# A nanobody against a helix-turn-helix protein

A tyrosine on one helix of the target offered a binder two kinds of contact: an aromatic ring to lie against and a backbone available for hydrogen bonding. The target was a helix-turn-helix protein from Eubacteriales, or possibly one domain of it, and the binder was a 124-residue nanobody.

Target sequence: MENKFASRLKILRMSHRMTQDQVANYLGASRQAIANYEHGKRECGIDSLIMLSDLFGVTVDYLVGHSDEKN

Starting nanobody: ELQLVESGGGLVQAGGSLTVSCAASGRTESIKFMGWSRQAPGKERELVAGINIFGMTRYADSVKGRFTISRDNAKNTLYLQMNSLKPEDTAMYYCAALVVLPGRGYGRIIEYYWGQGTQVTVSG

The predicted pose of the binder on its target:
């Protein structure tokens, strides 16, 4: 299964002109955790998925690749 | 628009303590994160501490155990309690806030605001 979370997180972050550190600040995580998510080395937990959905205004389904519809 | 105003900086002896404050006004209901960064002369600005709307905190390794960030939501004021201060803590301390607003149609408008800074000087 293709890891759409990693690519979609990176695209959403960059399109909103956010650094990895700024996303990490919002999540209460380290910058390295964000880098690991974006490189497909690690998946985030459910709480972080909900927070990212709220931050970028997209559905959790979109974030994890269950849907191609952002909302 | 959001305004951030820092205060409480000053001169303190090594080993001492100081609290800096950041008062937020304007679109404070849209704030999703607040934090403190610092910049010493000739150095890059570095994050010192942050707190999100869920109360989750983050600290730079260099200040863990000595600094405590907190936020008074009723006053929209961010605090940084700095204990056991060292000369290397000398810097301009800047308040920052992440603001998330509804976008037109789809998506979000995400903005990052900075205050003007407050100077902290630790003499050894």
């Amino acid at each position: 299964m293709e890891n759409k979370f990693a690519s979609r997180l990176k695209i959403l972050r960059m399109s909103h002109r956010m650094t990895q550190d700024q996303v990490a600040n919002y999540l209460g995580a380290s910058r390295q955790a964000i880098a690991n998510y974006e490189h497909g080395k690690r998946e985030c937990g459910i709480d972080s998925l909900i927070m990212l959905s709220d931050l970028f205004g997209v559905t959790v389904d979109y974030l994890v690749g269950h849907s191609d519809e952002k909302n | 628009e959001l305004q951030l105003v820092e205060s409480g900086g000053g001169l303190v002896q090594a080993g001492g303590s100081l609290t800096v404050s950041c008062a937020a006004s304007g679109r404070t209901e849209s704030i999703k994160f607040m934090g403190w960064s610092r910049q010493a002369p000739g150095k890059e600005r570095e994050l010192v501490a942050g707190i999100n709307i869920f109360g989750m905190t983050r600290y730079a390794d260099s200040v863990k155990g000595r600094f405590t960030i907190s936020r008074d939501n009723a006053k929209n004021t961010l605090y940084l309690q700095m204990n056991s201060l060292k000369p290397e803590d000398t810097a301009m301390y800047y308040c920052a806030a992440l603001v998330v607003l509804p976008g037109r149609g789809y998506g979000r408008i995400i903005e990052y605001y900075w205050g003007q800074g407050t100077q902290v000087t630790v003499s050894g």

Every structure and outcome here was computed, and nothing was measured. Numbering runs sequentially along each chain and follows no antibody scheme.

In the starting model that tyrosine, target Tyr26, met all three binding loops of the nanobody, through Lys32 in CDR1, Asn52 in CDR2 and Leu98 in CDR3. Each mutant of the binder was built on and compared with the template, the best design up to that point.

## 1. Leu98Arg

Leu98 in CDR3 lay against target Met18 and Tyr26. With arginine swapped in, the nanobody ended up a far weaker predicted binder, and the template was kept. The mutant could not be placed reliably on the target. A long, charged side chain probably suited these largely nonpolar neighbours poorly.

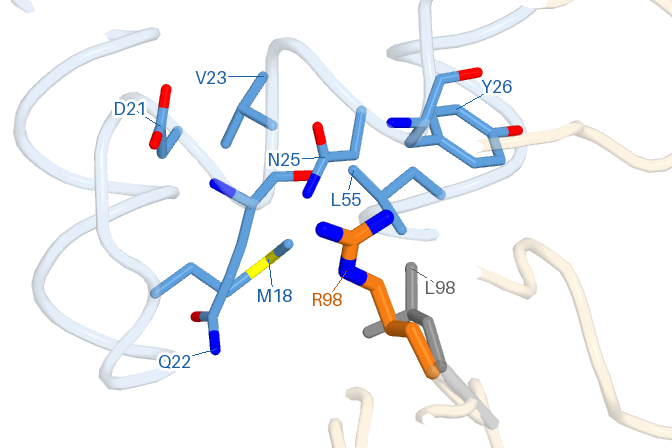
Leu98Arg laid onto the template's pose, with the old side chain gray, the new one orange and target residues, including Met18 and Tyr26, blue. Each close-up shows one of several predicted models, with close polar atoms joined by dashes; the description keeps to bonds found in a majority of the models.

## 2. Phe54Tyr

Phe54 in CDR2 rested on target Met51. Following Phe54Tyr, the binder was predicted to bind more tightly, and it became the template. The ring kept its methionine contact, which alone did not explain the gain. In later models Tyr54 also met target Tyr26 and hydrogen-bonded to target Asp54, so the added hydroxyl may have been useful.

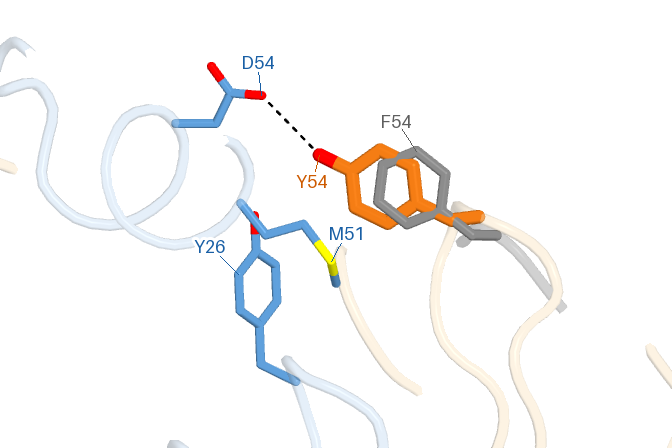
Phe54Tyr beside target Tyr26, Met51 and Asp54.

## 3. Leu98Lys

Lysine replaced the CDR3 leucine that touched target Met18 and Tyr26. By prediction, Leu98Lys left the binder holding the target far less tightly, and it was dropped. No dependable binding geometry emerged. Burying an ammonium group means stripping it of water, a cost these neighbours were unlikely to repay.

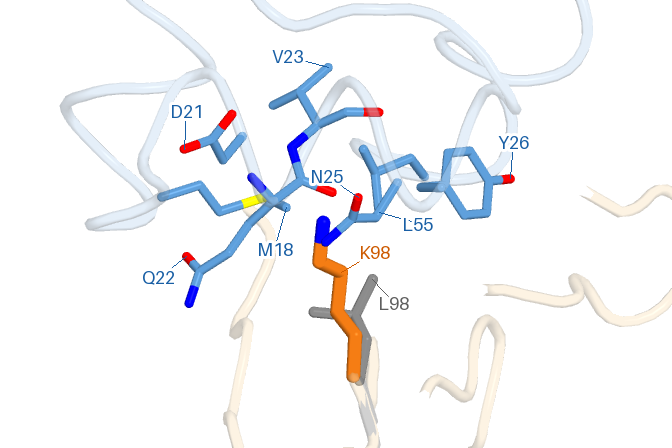
Leu98Lys laid onto the template's pose, near target Met18, Tyr26 and Leu55.

## 4. Arg58Trp and Tyr106Ser

Arg58 in CDR2 hydrogen-bonded to target Asn25 and the backbone of Ala29, while Tyr106 in CDR3 leaned on target Lys70. The binder bearing both mutations was predicted to engage the target less tightly than the template, which was retained.

Trp58 found no lasting partner, Ser106 hydrogen-bonded to target Asn71, and binder Leu98 lost contact with target Tyr26. A bulky ring at a polar position may have been unfavourable, but the pair did not separate the two effects.

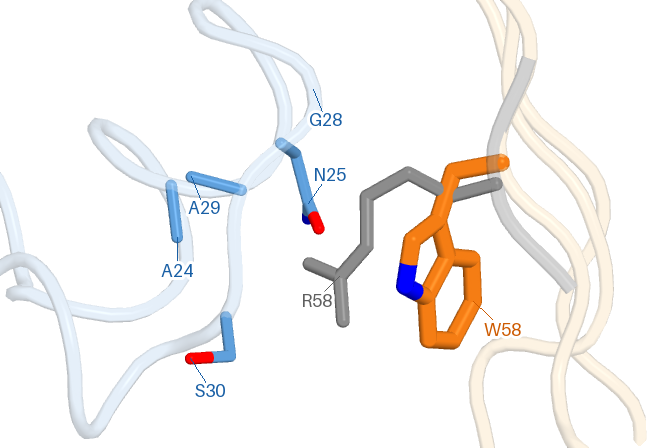
Arg58Trp near target Asn25, Gly28 and Ala29.

## 5. Ile110Pro

Ile110 in CDR3 sat among target His16, Met18, Leu55 and Phe56. Swapping in proline gave a weaker predicted binder, which was set aside. Pro110 still reached His16 and Met18 but lost Leu55 and Phe56. Its compact ring probably covered too little of this hydrophobic patch, and may also have constrained the loop.

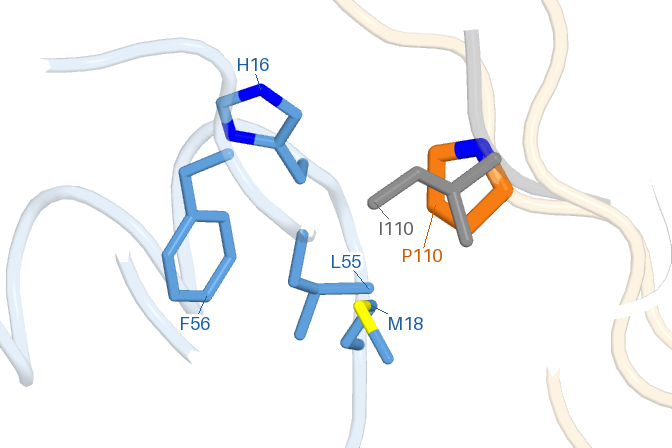
Ile110Pro among target His16, Met18, Leu55 and Phe56.

## 6. Arg108Val

Arg108 in CDR3 lay along target Phe56 and Gly57. It hydrogen-bonded to the backbone of target Asp54 and, through its own backbone, to target His16. Following Arg108Val, the binder was expected to bind about as tightly as the template, which kept its arginine.

Val108 retained only the Phe56 contact, while binder Arg58 settled against target Asn25. Either the lost hydrogen bonds contributed little, as is common where water competes for them, or the new contact compensated.

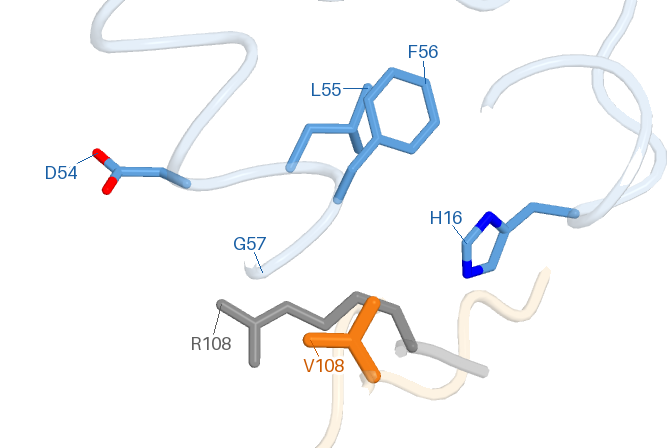
Arg108Val near target His16, Asp54, Phe56 and Gly57.

## 7. Tyr54Gly

Glycine removed the CDR2 ring that rested on target Met51. In the prediction, Tyr54Gly left the binder less tightly bound, so the tyrosine stayed. Gly54 made no persistent contact. The loss of nonpolar surface against the methionine was the likely cause, perhaps together with a more flexible loop.

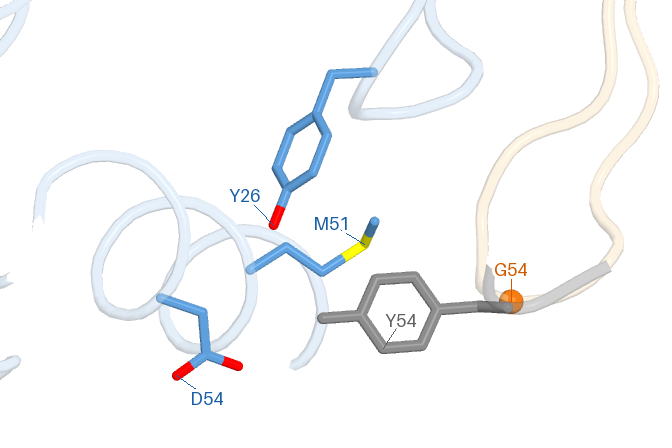
Tyr54Gly beside target Tyr26, Met51 and Asp54.

## 8. Ile53Ser and Tyr106Gly

Ile53 in CDR2 had no consistent partner on the target, and Tyr106 in CDR3 touched target Lys70. The binder bearing Ile53Ser and Tyr106Gly was computed to engage the target more tightly than the template, and both mutations were carried forward.

Ser53 likewise lacked a partner, and Gly106 only grazed target Gly57, so the contacts did not explain the gain. Smaller residues may have let the loops settle more easily, but neither mutation could be credited alone.

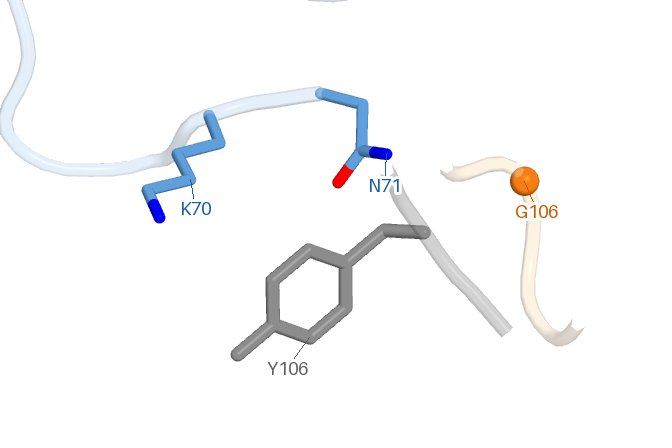
Tyr106Gly with target Lys70 and Asn71.

## 9. Leu98Trp

Leu98 still adjoined target Met18 and Tyr26 in the new template. With tryptophan in its place, the nanobody ended up a far weaker binder by prediction and was discarded. The model gave no trustworthy placement. Because tryptophan is uncharged, the result suggested a limit on size or shape, which may also have worked against arginine and lysine.

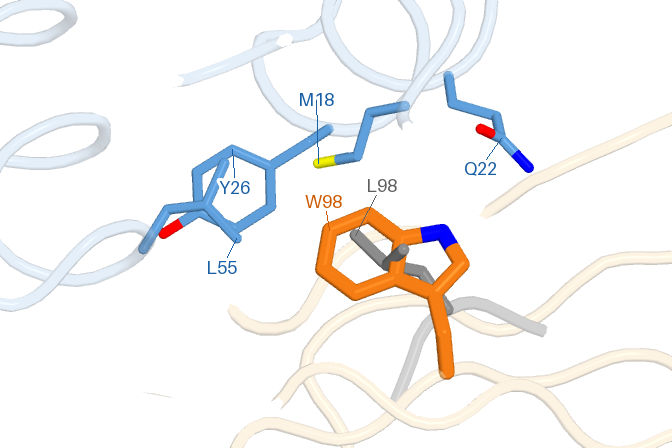
Leu98Trp among target Met18, Gln22, Tyr26 and Leu55.

## 10. Asn52Tyr and Tyr112Leu

Asn52 in CDR2 hydrogen-bonded to the backbone of target Tyr26, and Tyr112 in CDR3 lay on target Gln22. Following both mutations, the binder was predicted to bind far less tightly, and the template stood.

Tyr52 kept the backbone bond and pressed against target Tyr26 and Met51, and Leu112 still met Gln22, but the whole binder shifted. Its Lys32 formed a salt bridge with target Asp54, its Ser37 hydrogen-bonded to target Asn25, and its Leu47 reached target Gly28. Meanwhile binder Lys32 and Tyr54 left target Tyr26, and binder Phe33 left target Asn25. The new contacts apparently did not make up for the original fit, though the share of each mutation was unresolved.

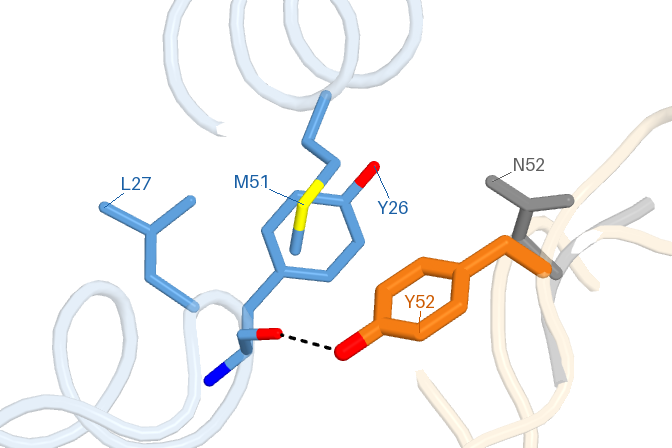
Asn52Tyr near target Tyr26, Leu27 and Met51, with the old binder laid onto the new pose.

## 11. Phe33Thr and Tyr112Leu

Phe33 in CDR1 rested against target Asn25, and Tyr112 against target Gln22. According to the model, Phe33Thr with Tyr112Leu left the binder far less tightly bound, and neither was kept.

Thr33 touched target Asn25 and Tyr26, while Leu112 scarcely reached Gln22. The CDR2 contacts rearranged: the backbone of binder Ile51 bonded to target Asn25, binder Asn52 lay against target Tyr26, and binder Met56 moved from target Met51 to Gly28. Binder Tyr54 lost both target Tyr26 and Asp54. Removing two aromatic rings probably unsettled the interface. Tyr112Leu was shared with the preceding mutant but was never tested alone.

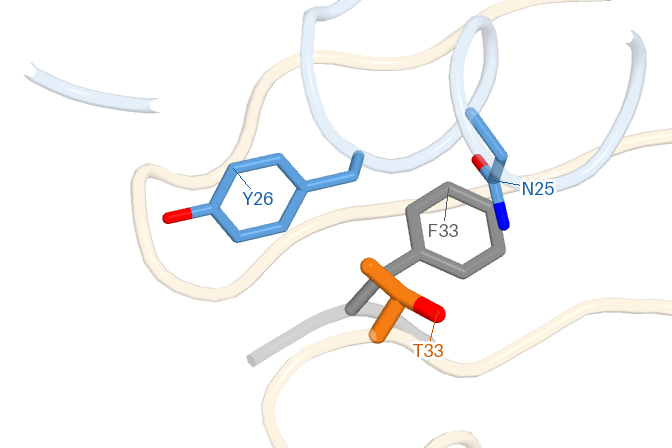
Phe33Thr beside target Asn25 and Tyr26.

## 12. Arg58Asp

Arg58 hydrogen-bonded to target Asn25 and the backbone of Ala29, and also lay against that alanine. The binder bearing Arg58Asp engaged the target less tightly than the template in the prediction, and was not adopted. Asp58 merely brushed Ala29. Its negative charge may have been unwelcome near target Asp21, with which the arginine had formed a salt bridge in the starting model.

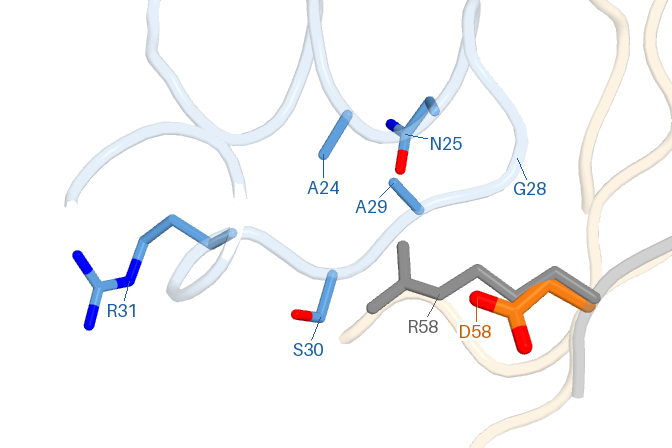
Arg58Asp near target Asn25, Ala29 and Arg31.

## 13. Ile110Phe

Ile110 spanned target His16, Met18, Leu55 and Phe56. Swapping in phenylalanine produced a weaker predicted binder, so isoleucine remained. Phe110 reached the same residues, but binder Leu98 lost target Tyr26. The larger, flatter side chain probably fitted the patch only by displacing another part of CDR3.

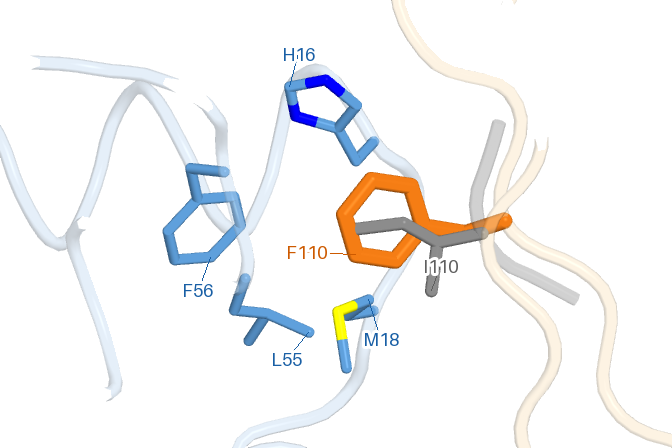
Ile110Phe among target His16, Met18, Leu55 and Phe56.

## 14. Arg58Trp

Tryptophan, this time as a single mutation, replaced the arginine bonded to target Asn25 and Ala29. Following Arg58Trp, the binder was expected to bind less tightly, and the template was unchanged. The indole made only glancing contact with those residues, apparently adding bulk without finding a surface to cover. This suggested that it had contributed to the decline of mutant 4 as well.

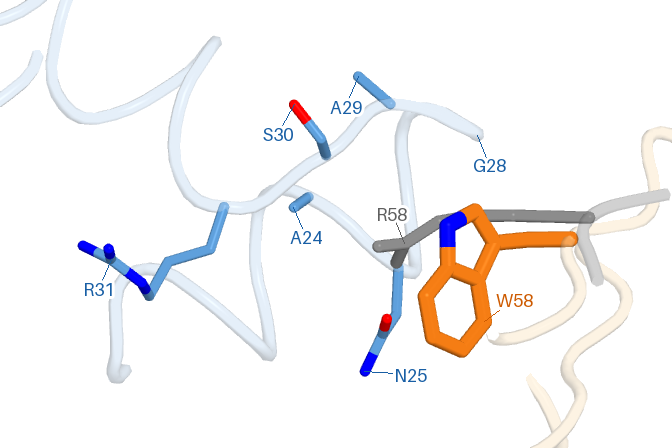
Arg58Trp near target Asn25, Gly28, Ala29 and Arg31.

## 15. Arg58Asn

Asparagine replaced the same CDR2 arginine, the partner of target Asn25 and Ala29. By prediction, Arg58Asn left the binder holding the target more tightly, and the mutant became the template.

Asn58 made neither of the arginine's hydrogen bonds and only skimmed target Gly28, so the contacts did not account for the gain. Lost bonds alone therefore could not explain the aspartate and tryptophan results. Since asparagine is almost the size of aspartate but uncharged, the position seemed to prefer a small, neutral, polar group.

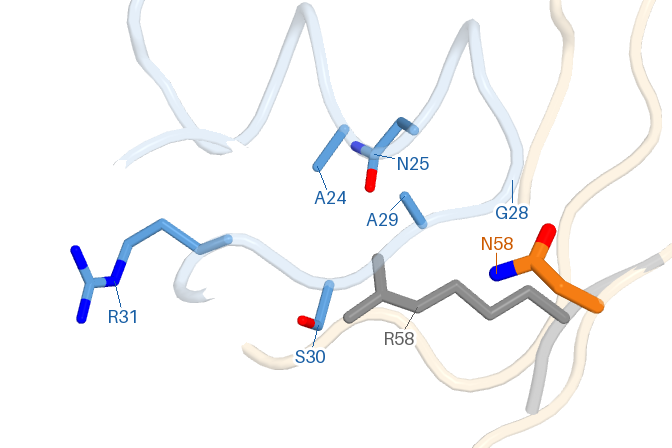
Arg58Asn near target Asn25, Gly28 and Ala29.

## 16. Phe33Glu

Phe33 in CDR1 now covered both target Asn25 and Tyr26. The binder bearing Phe33Glu was modelled as engaging the target far less tightly than the template, and was rejected.

Glu33 touched both residues and added hydrogen bonds to Asn25 and the Tyr26 backbone. Binder Asn52 and Met56 gained contacts with target Tyr26 and Gly28, respectively. However, framework Leu47 lost target Asn25, and binder Tyr54 again lost target Tyr26 and Asp54. The phenyl ring probably helped seat its neighbours, and the extra bonds may not have paid for partly burying a carboxylate.

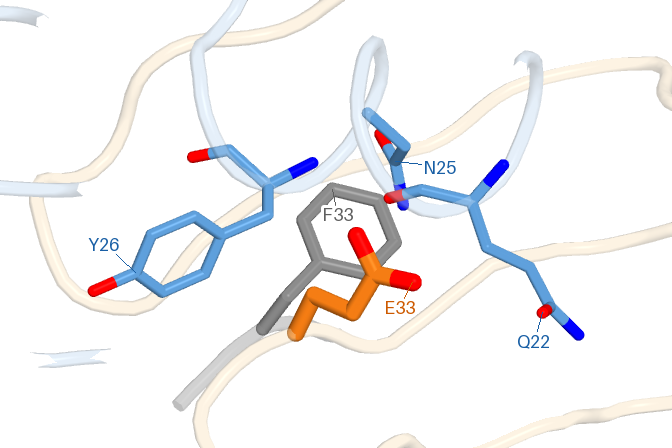
Phe33Glu beside target Gln22, Asn25 and Tyr26.

## 17. Ile110Ser and Tyr112His

Ile110 occupied the patch formed by target His16, Met18, Leu55 and Phe56, while Tyr112 lay on target Gln22 and hydrogen-bonded to Asn25. With serine and histidine swapped in, the nanobody ended up a far weaker predicted binder, and the template was kept.

Ser110 bonded to the His16 backbone and touched Met18 but gave up Leu55 and Phe56. His112 hydrogen-bonded to Gln22 and no longer to Asn25. Binder Phe33 and Leu98 both parted from target Tyr26. Lost hydrophobic contact was a plausible cause, as with proline, although the histidine may have contributed.

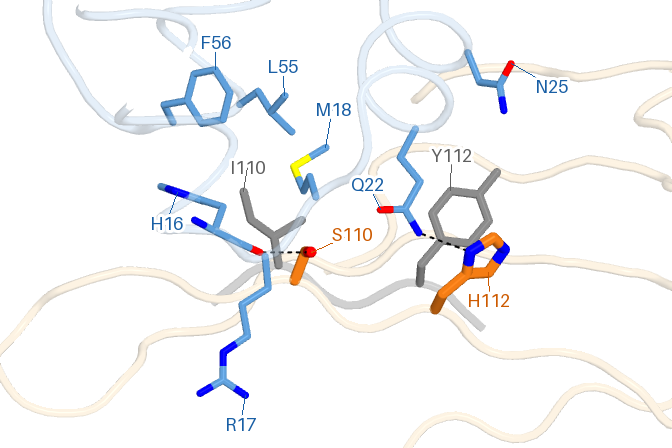
Ile110Ser and Tyr112His with target His16, Met18, Gln22, Asn25, Leu55 and Phe56.

## 18. Lys32Val and Leu98Phe

Lys32 in CDR1 flanked target Tyr26, and Leu98 touched both that tyrosine and target Met18. Following Lys32Val and Leu98Phe, the binder was predicted to bind far less tightly, and neither was adopted. Both new residues kept the old partners, leaving the decline unexplained by contacts. A poor fit for phenylalanine would agree with the other mutations at position 98, but an effect of the valine could not be excluded.

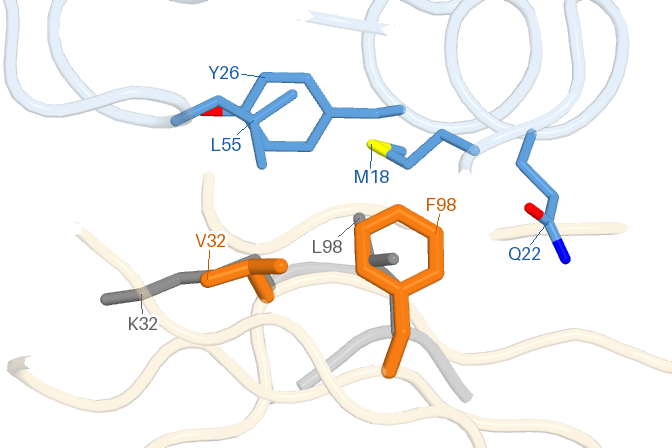
Leu98Phe and Lys32Val with target Met18, Gln22, Tyr26 and Leu55.

## The final design and the target's preferences

The best design was mutant 15, which carried Ile53Ser, Phe54Tyr, Arg58Asn and Tyr106Gly. Its predicted binding was far stronger than that of the starting nanobody, and its interface was modelled with confidence.

Final sequence: ELQLVESGGGLVQAGGSLTVSCAASGRTESIKFMGWSRQAPGKERELVAGINSYGMTNYADSVKGRFTISRDNAKNTLYLQMNSLKPEDTAMYYCAALVVLPGRGGGRIIEYYWGQGTQVTVSG

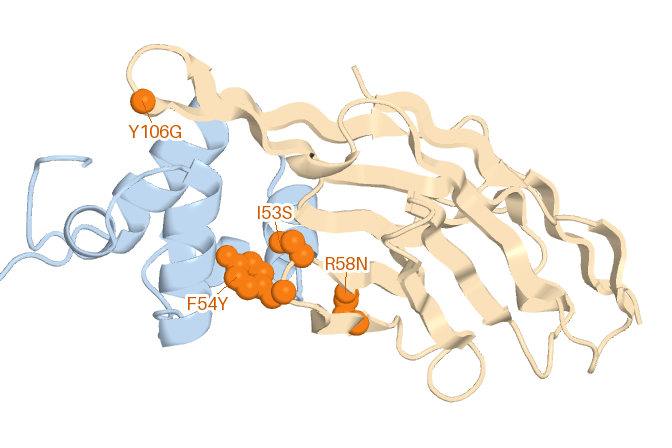
The final complex, with the target pale blue, the binder pale orange and the side chains that differ from the start as orange spheres.

The predictions favoured a binder that enclosed target Tyr26 and covered the neighbouring hydrophobic patch with medium-sized, branched side chains. In CDR3 this meant leucine at 98, against target Met18 and Tyr26, and isoleucine at 110, reaching target Leu55 and Phe56. Aromatic rings were preferred elsewhere: phenylalanine at binder position 33, over target Asn25 and Tyr26, and tyrosine at 54, on target Met51 with a hydrogen bond to target Asp54. Binder Lys32, Asn52 and Tyr112 appeared worth retaining, although they were changed only in double mutants.

At the margins of the interface, the predictions favoured a small neutral amide at binder position 58 and, as a pair, small residues at 53 and 106, while 108 tolerated valine. They disfavoured positive charge or extra bulk at 98, shorter or larger residues at 110, glutamate at 33, glycine at 54, and aspartate or tryptophan at 58. Added hydrogen bonds did not rescue predicted binding in any mutant that lost the template's contacts around target Tyr26.